# Reading a nanobody interface, swap by swap

The target is a plasmid stabilization protein from Bacteroidota: MENIYKIIWSDEALFNLKSIIEYLENRWTEREIKKFVFLLDNQLRLIQINPLLFPISKISTGLRNSVLTKQVSIYYRIFENEIHLITLFDNRQNPKKLKNK

The starting binder is a nanobody (VHH): QVQLVETGGGLVQPGGSLRLSCTASGFTSIFPISNWVRQAPGKGLEWLSSISDDLDFTLYADSVKGRFTISRDNAKNTLYLQMNSLQPDDTAVYFCAKGVLNFVASLREYWGQGTQVTVSS

A model of the two together, with the target as the first chain:
């Protein structure tokens, strides 16, 4: 495998992913869940092969924002050859909550 | 043990076609998603196409849309990339990759070792 960035999930990002999936299971069809997972995987591949693709957020130094859906954004940092997924963020919340992350 | 093996690369003239195969073994998954990625000489990785395991969803990079077709044979656990109208700038090492979402364990990704495609007169 060539020089590909390793994706590191924070505890918060994993918890929020589980919460999103549970919400979808209770409200939506299996097709909608599969679509969300497909879009998430695709976005993570894009970040992994080009970590600079998505813009820097002004909220915190080095924090980048990749909008996944109208409701969900991926916030991440690059450290050495790693991509640290800080959170899967609910876009209805105030992004200043991310300031200390 | 999960293993991905690409085959089908080689030397082809401009305008030619190749079909790449990627065979997976030792794989268990809830929502597997399969990807093709390439790396041209001296360049970074370029995502090409993705397909969901149930064949409901496909995506293509603009650079290959209309020329490349991703497909999967679930009975053979094999991923394919049909490449038509090949040009010299398609010369690259082609990798298959699989992403796996598991609610109990962390997300995992698997990559093959790659197969060389060379387009030259």
């Amino acid at each position: 495998m060539e020089n590909i960035y390793k994706i590191i999930w924070s505890d918060e990002a994993l918890f929020n992913l589980k919460s999103i999936i549970e919400y979808l299971e209770n409200r939506w069809t299996e097709r909608e869940i599969k679509k969300f997972v497909f879009l998430l995987d695709n976005q993570l591949r894009l970040i992994q092969i080009n970590p600079l693709l998505f813009p820097i957020s002004k909220i915190s130094t080095g924090l980048r924002n990749s909008v996944l859906t109208k409701q969900v954004s991926i916030y991440y940092r690059i450290f050495e050859n790693e991509i640290h997924l800080i959170t899967l963020f609910d876009n209805r919340q105030n992004p200043k909550k991310l300031k200390n992350k | 043990q999960v293993q991905l093996v690409e085959t089908g690369g080689g030397l082809v003239q401009p305008g030619g076609s190749l079909r790449l195969s990627c065979t997976a073994s030792g794989f268990t998954s809830i929502f597997p998603i399969s990807n093709w990625v390439r790396q041209a000489p001296g360049k970074g990785l370029e995502w090409l196409s993705s397909i969901s395991d149930d064949l409901d969803f496909t995506l293509y990079a603009d650079s290959v849309k209309g020329r490349f077709t991703i497909s999967r044979d679930n009975a053979k656990n094999t991923l394919y990339l049909q490449m038509n109208s090949l040009q010299p700038d398609d010369t690259a090492v082609y990798f298959c990759a699989k992403g796996v979402l598991n609610f109990v364990a962390s997300l995992r990704e698997y990559w093959g070792q790659g197969t060389q495609v060379t387009v030259s007169s």

The site is mostly helical. The target offers nonpolar side chains (W9, I21, V37, F38) among charged ones (R31, K34, D41, R45), and the binder meets them with its three CDR loops, while its framework covers neighboring surface. Numbering runs sequentially along each chain and follows no antibody scheme. Every structure and binding effect here is computed rather than measured.

Each design is compared with the baseline, the best binder so far.

## D to E at position 56, S to N at 106

Binder D56 forms a salt bridge with target R31, while S106 has no lasting partner. This variant is predicted to be a stronger binder than the start.

E56 keeps the bridge and N106 stays free, so the contacts do not explain the gain. Both swaps enter the baseline.

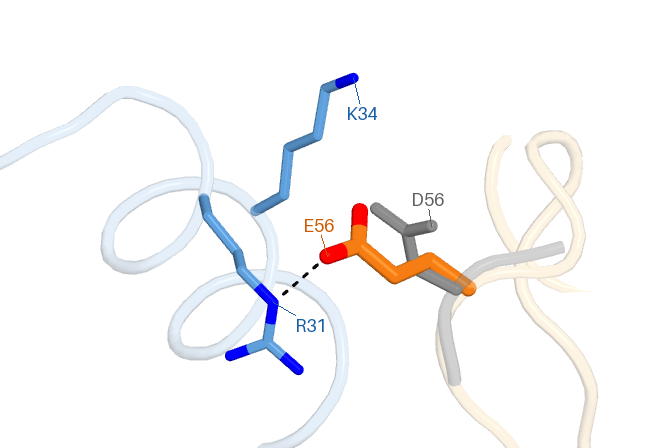
D to E at position 56 beside target R31 and K34, with the old side chain gray, the new one orange and target residues blue. Each close-up shows one of several predicted models, with close polar atoms joined by dashes; the text follows the consensus of the predictions, so the two can differ.

## I to V at position 33, I to D at 51, S to N at 52, G to D at 99

Binder I33 touches target F38 and D41, and S52 touches F38. I51 only grazes F38, as G99 does D41 and R45. Predicted binding worsens sharply, and the baseline stands.

No reliable pose emerges. An acid near target D41 could be repelled, but any of the four swaps might be responsible.

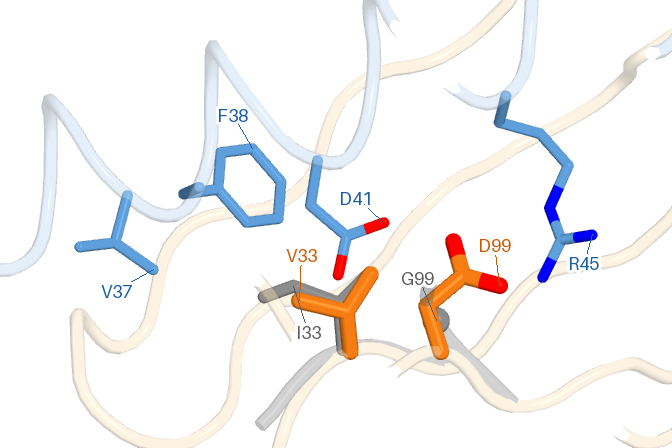
I to V at position 33 and G to D at 99, overlaid on the earlier pose beside target V37, F38, D41 and R45.

## F to D at position 57, T to E at 58

Binder F57 lies across target R31, K34, K35 and F38, and T58 brushes F38. With these swaps, we expect about steady binding, so neither is kept.

D57 retains only F38, E58 still brushes it, and binder E56 stops packing against R31. Added negative charge near this positive patch may offset the lost packing.

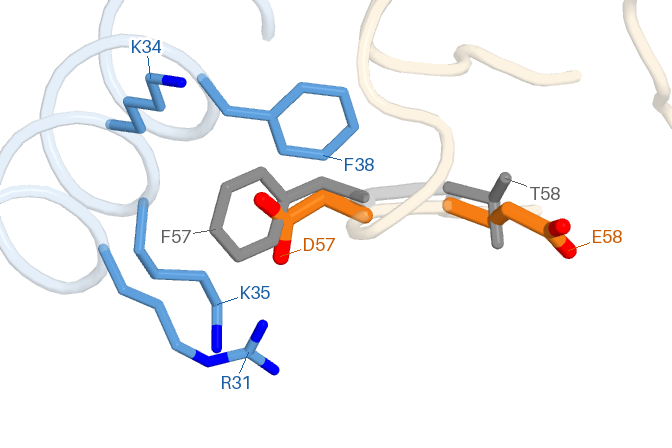
F to D at position 57 and T to E at 58, with target R31, K34, K35 and F38.

## A to Y at position 97, L to W at 107

Binder A97 scarcely reaches target R45, and L107 rests on target W9. Predicted affinity probably stays level with the baseline, which is retained.

Y97 hydrogen-bonds to R45, and W107 spreads over target W9, V37, L40, D41 and L44. Other contacts form too, though binder S52 leaves target F38. More contact need not mean a better design.

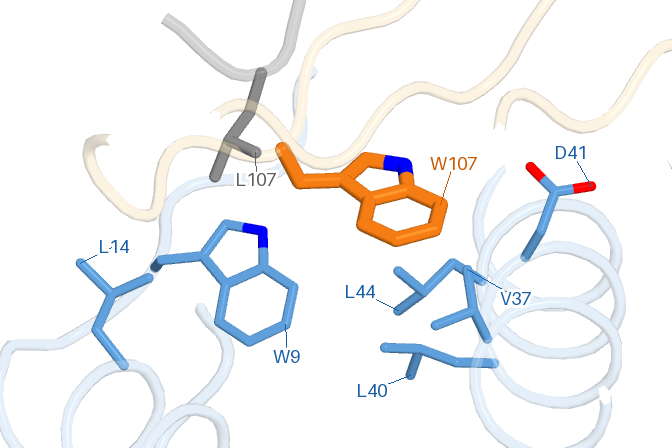
L to W at position 107 among target W9, L14, V37, L40, D41 and L44.

## L to R at position 101, L to P at 107

In the baseline, binder L101 touches target W9, L40 and D41, with a backbone hydrogen bond to D41. L107 also meets W9. The variant's computed affinity appears lower, and both swaps are dropped.

P107 still touches W9, but R101 finds no stable partner. Losing leucine's nonpolar packing is the likelier cause.

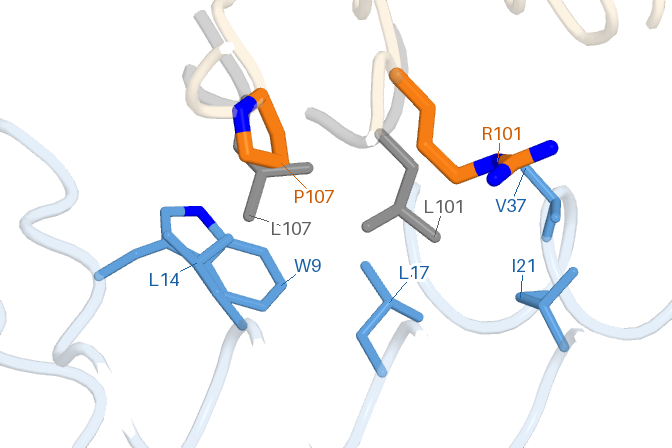
L to R at position 101 and L to P at 107 near target W9, L14, L17, I21 and V37, with the old binder overlaid on the new pose.

## S to R at position 52, G to R at 99

Binder S52 sits against target F38, and G99 skims target D41 and R45. This variant is predicted to be a much weaker binder, and is set aside.

It cannot be placed with confidence. Arginine may simply be too large at one or both positions.

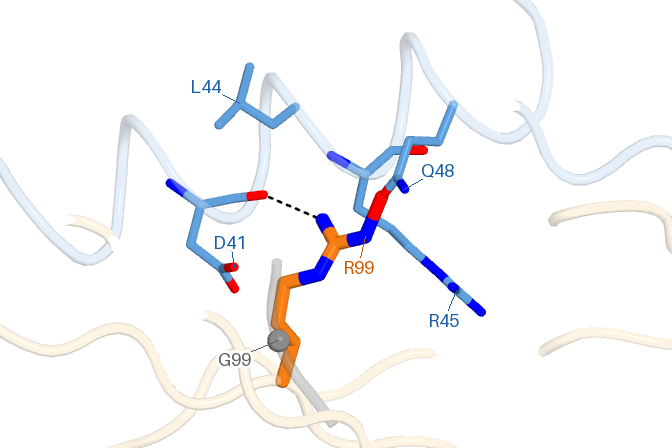
G to R at position 99, with target D41, L44, R45 and Q48.

## I to R at position 33, N to Y at 35

Binder I33 contacts target F38 and D41, while N35 just reaches target R45. Modelled binding worsens greatly, so the baseline stays.

R33 gains a salt bridge with D41, and Y35 a hydrogen bond to R45. However, R33 also brings positive charge close to R45, and binder E109 loses its hydrogen bond to target Q48. These costs may outweigh the new bonds.

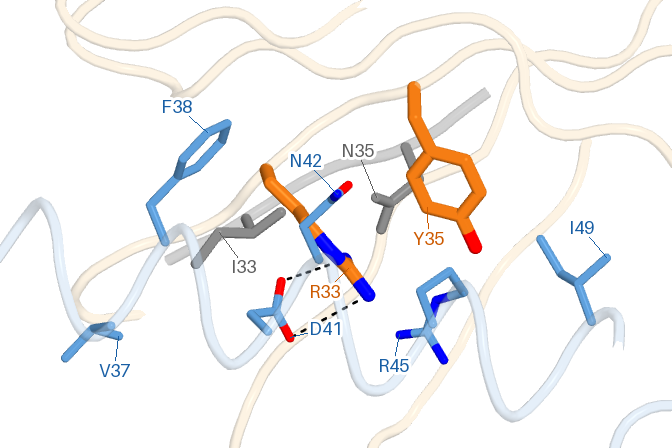
I to R at position 33 and N to Y at 35, around target F38, D41 and R45.

## S to N at position 52, L to P at 107

Binder S52 leans on target F38, and L107 on target W9. If we introduce these swaps, the prediction is tighter binding. Both join the baseline.

N52 keeps F38, while P107 touches target L14 as well as W9. Proline may also stiffen the loop, though its effect cannot be separated from that of N52. Its presence here further implicates R101 in the earlier pairing.

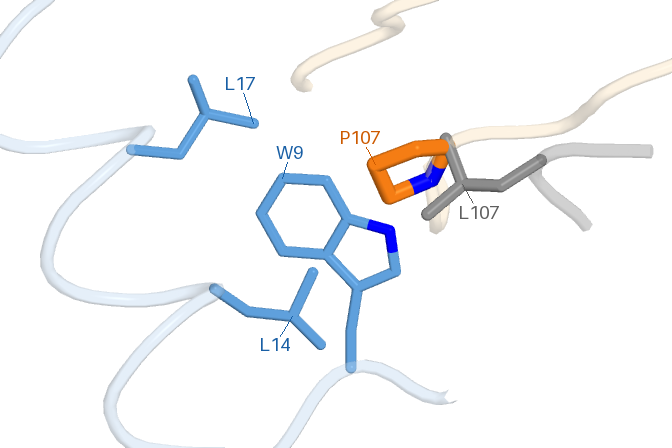
L to P at position 107 beside target W9, L14 and L17.

## P to I at position 107, E to S at 109

Binder P107 covers target W9 and L14. E109 makes a salt bridge with target R45 and a hydrogen bond to Q48. Computed affinity probably sinks far below the baseline, and neither swap survives.

I107 has no persistent contact, and S109 offers only a hydrogen bond to R45. Losing both the packing and the charge pair plausibly loosens CDR3.

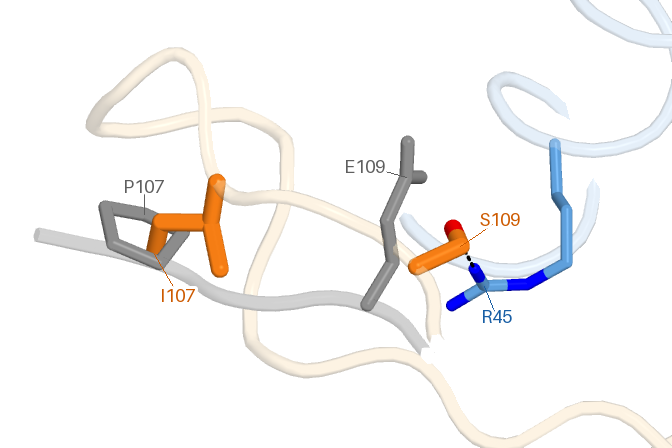
E to S at position 109 and P to I at 107, with target R45 and the old binder overlaid on the new pose.

## S to N at position 50, L to Q at 59

Binder S50 and L59 both touch target F38, and L59 also reaches target N42. Predicted affinity seems far lower, so the baseline is unchanged.

Neither new residue holds a contact, and binder N52 also loses F38. The swaps likely disrupt the fit of CDR2 around that ring.

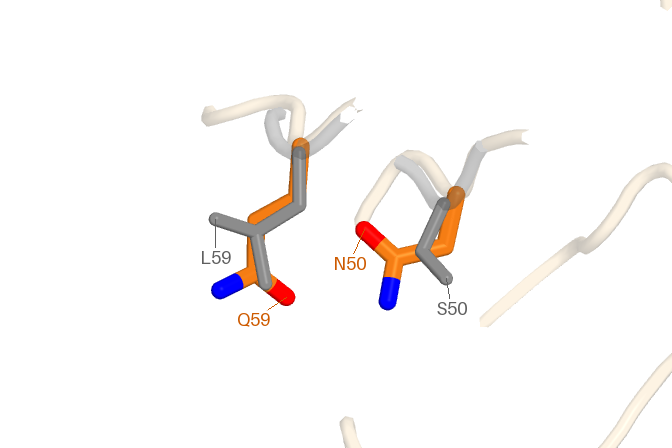
L to Q at position 59 and S to N at 50, with the old binder overlaid on the new pose and no target residue near enough to draw.

## I to L at position 33, E to K at 56

Binder I33 now nestles against target V37, F38 and D41, and E56 pairs with target R31. This variant is modelled as a far weaker binder and is discarded.

Its pose is uncertain. Lysine would replace attraction to R31 with repulsion, and leucine's different branching may also matter.

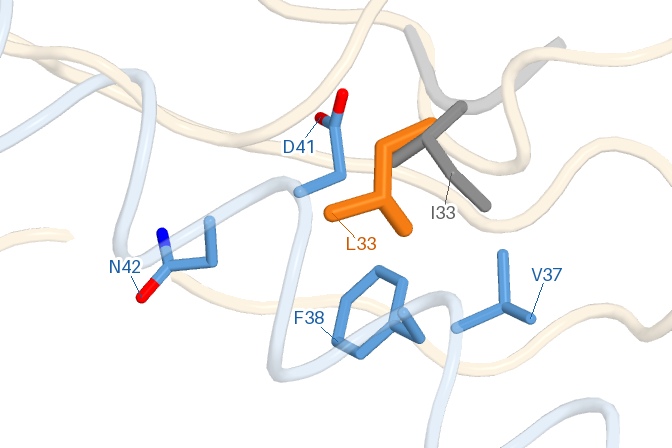
I to L at position 33, overlaid on the earlier pose beside target V37, F38, D41 and N42.

## I to W at position 33, E to I at 109

Binder I33 meets target V37, F38 and D41, while E109 engages target R45 and Q48. Predicted binding deteriorates steeply, leaving the baseline in place.

There is no dependable pose to inspect. Tryptophan may crowd the helix, and isoleucine cannot supply glutamate's polar bonds.

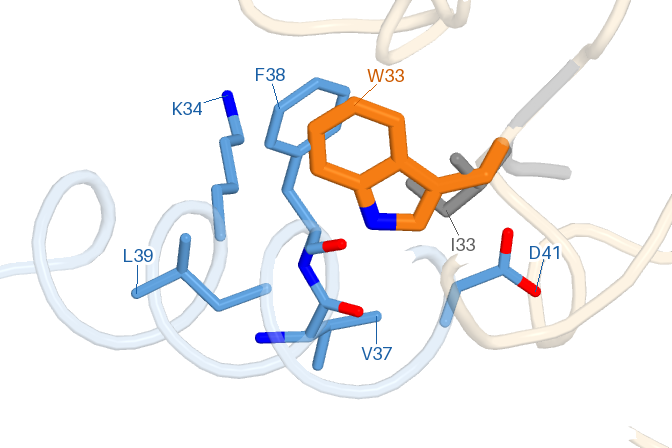
I to W at position 33, overlaid on the earlier pose near target V37, F38 and D41.

## I to Y at position 33, N to Y at 35

Binder I33 has those same partners, and N35 now hydrogen-bonds to target D41 and touches R45. With two tyrosines, we expect much looser binding, so neither is kept.

The variant has no trustworthy placement. The rings may not fit where the smaller side chains sit.

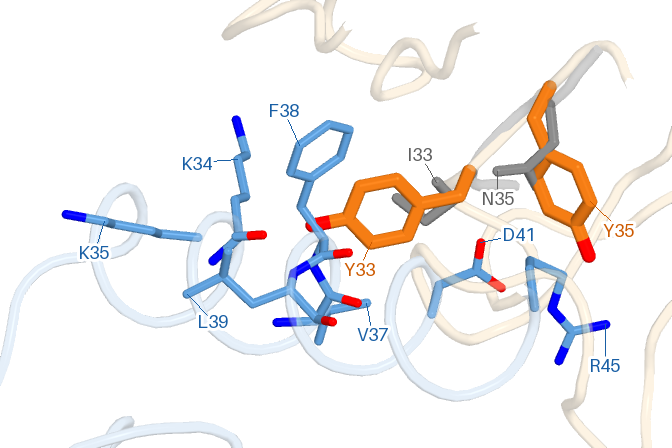
I to Y at position 33 and N to Y at 35, overlaid on the earlier pose near target V37, F38, D41 and R45.

## I to T at position 33, F to D at 57, L to R at 101, F to I at 103

Binder I33 and F57 flank target F38. L101 touches target V37, L40 and D41, and F103 touches target L17 and I21. Modelled affinity probably falls far below the baseline, which stands.

T33 gains a hydrogen bond to D41 but loses target V37. D57 keeps only F38, R101 only V37 and I103 only I21, while binder E56 loses its salt bridge. Thinner packing may be the cause, but no swap is isolated.

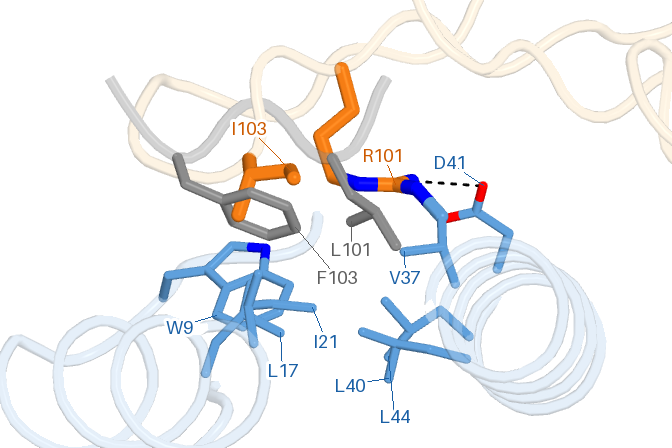
L to R at position 101 and F to I at 103, near target L17, I21, V37, L40 and D41.

## D to W at position 54, F to Y at 57

Binder D54 forms a salt bridge with target K34, and F57 spans target R31, K34, K35 and F38. Computed affinity looks much lower, and the swaps are dropped.

No convincing pose results. Replacing the acid with a bulky ring is the more obvious suspect, though tyrosine's hydroxyl could contribute.

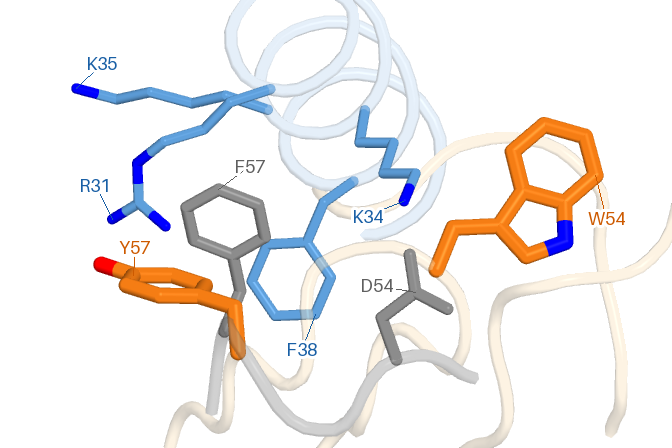
F to Y at position 57 and D to W at 54, overlaid on the earlier pose beside target R31, K34, K35 and F38.

## I to N at position 51, L to V at 101, F to R at 103, P to A at 107

Binder I51 grazes target F38. In CDR3, L101 touches target V37, L40 and D41, F103 touches L17 and I21, and P107 touches W9 and L14. This variant is predicted to be a stronger binder and becomes the baseline.

R103 forms a salt bridge with target E25. N51 still grazes F38, V101 keeps target V37, and A107 keeps W9. Binder F31, V37 and A105 gain contacts with target K34, I49 and L17, respectively, while CDR2 sheds some packing. The new charge pair and a resettled loop may explain the gain, but the swaps cannot be credited separately.

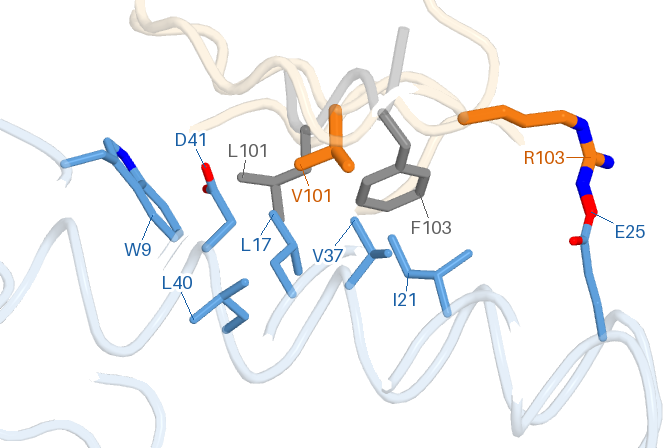
L to V at position 101 and F to R at 103, near target L17, I21, E25, V37 and D41.

## What this target wants from a binder

That last design is the best overall, predicted to bind far better than the start: QVQLVETGGGLVQPGGSLRLSCTASGFTSIFPISNWVRQAPGKGLEWLSSNNDDLEFTLYADSVKGRFTISRDNAKNTLYLQMNSLQPDDTAVYFCAKGVVNRVANAREYWGQGTQVTVSS

It carries N51, N52, E56, V101, R103, N106 and A107, and its interface is modelled with confidence.

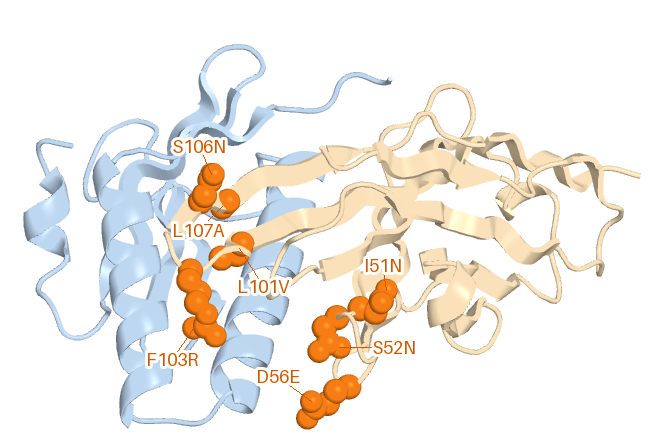
The whole final complex, with the target pale blue, the binder pale orange and side chains that differ from the start as orange spheres.

The predictions favor compact binder residues against the helix bearing target V37, F38 and D41: nonpolar I33 and L59, hydrogen-bonding N35 and S50, and G99. Leucine or valine suits binder position 101, and position 107 accepts several sizes that keep contact with target W9. Binder F57 packs broadly but appears replaceable in at least one context. Framework V37, L45, W47 and W111 add nonpolar cover.

Around this center, the predictions favor complementary charges: binder D54 with target K34, E56 with R31, E109 with R45, and R103 with E25.

They disfavor designs that remove those binder acids, replace I33, enlarge positions 35, 50 or 99, or put arginine at 101. These swaps always come with others, so each warning is an inference.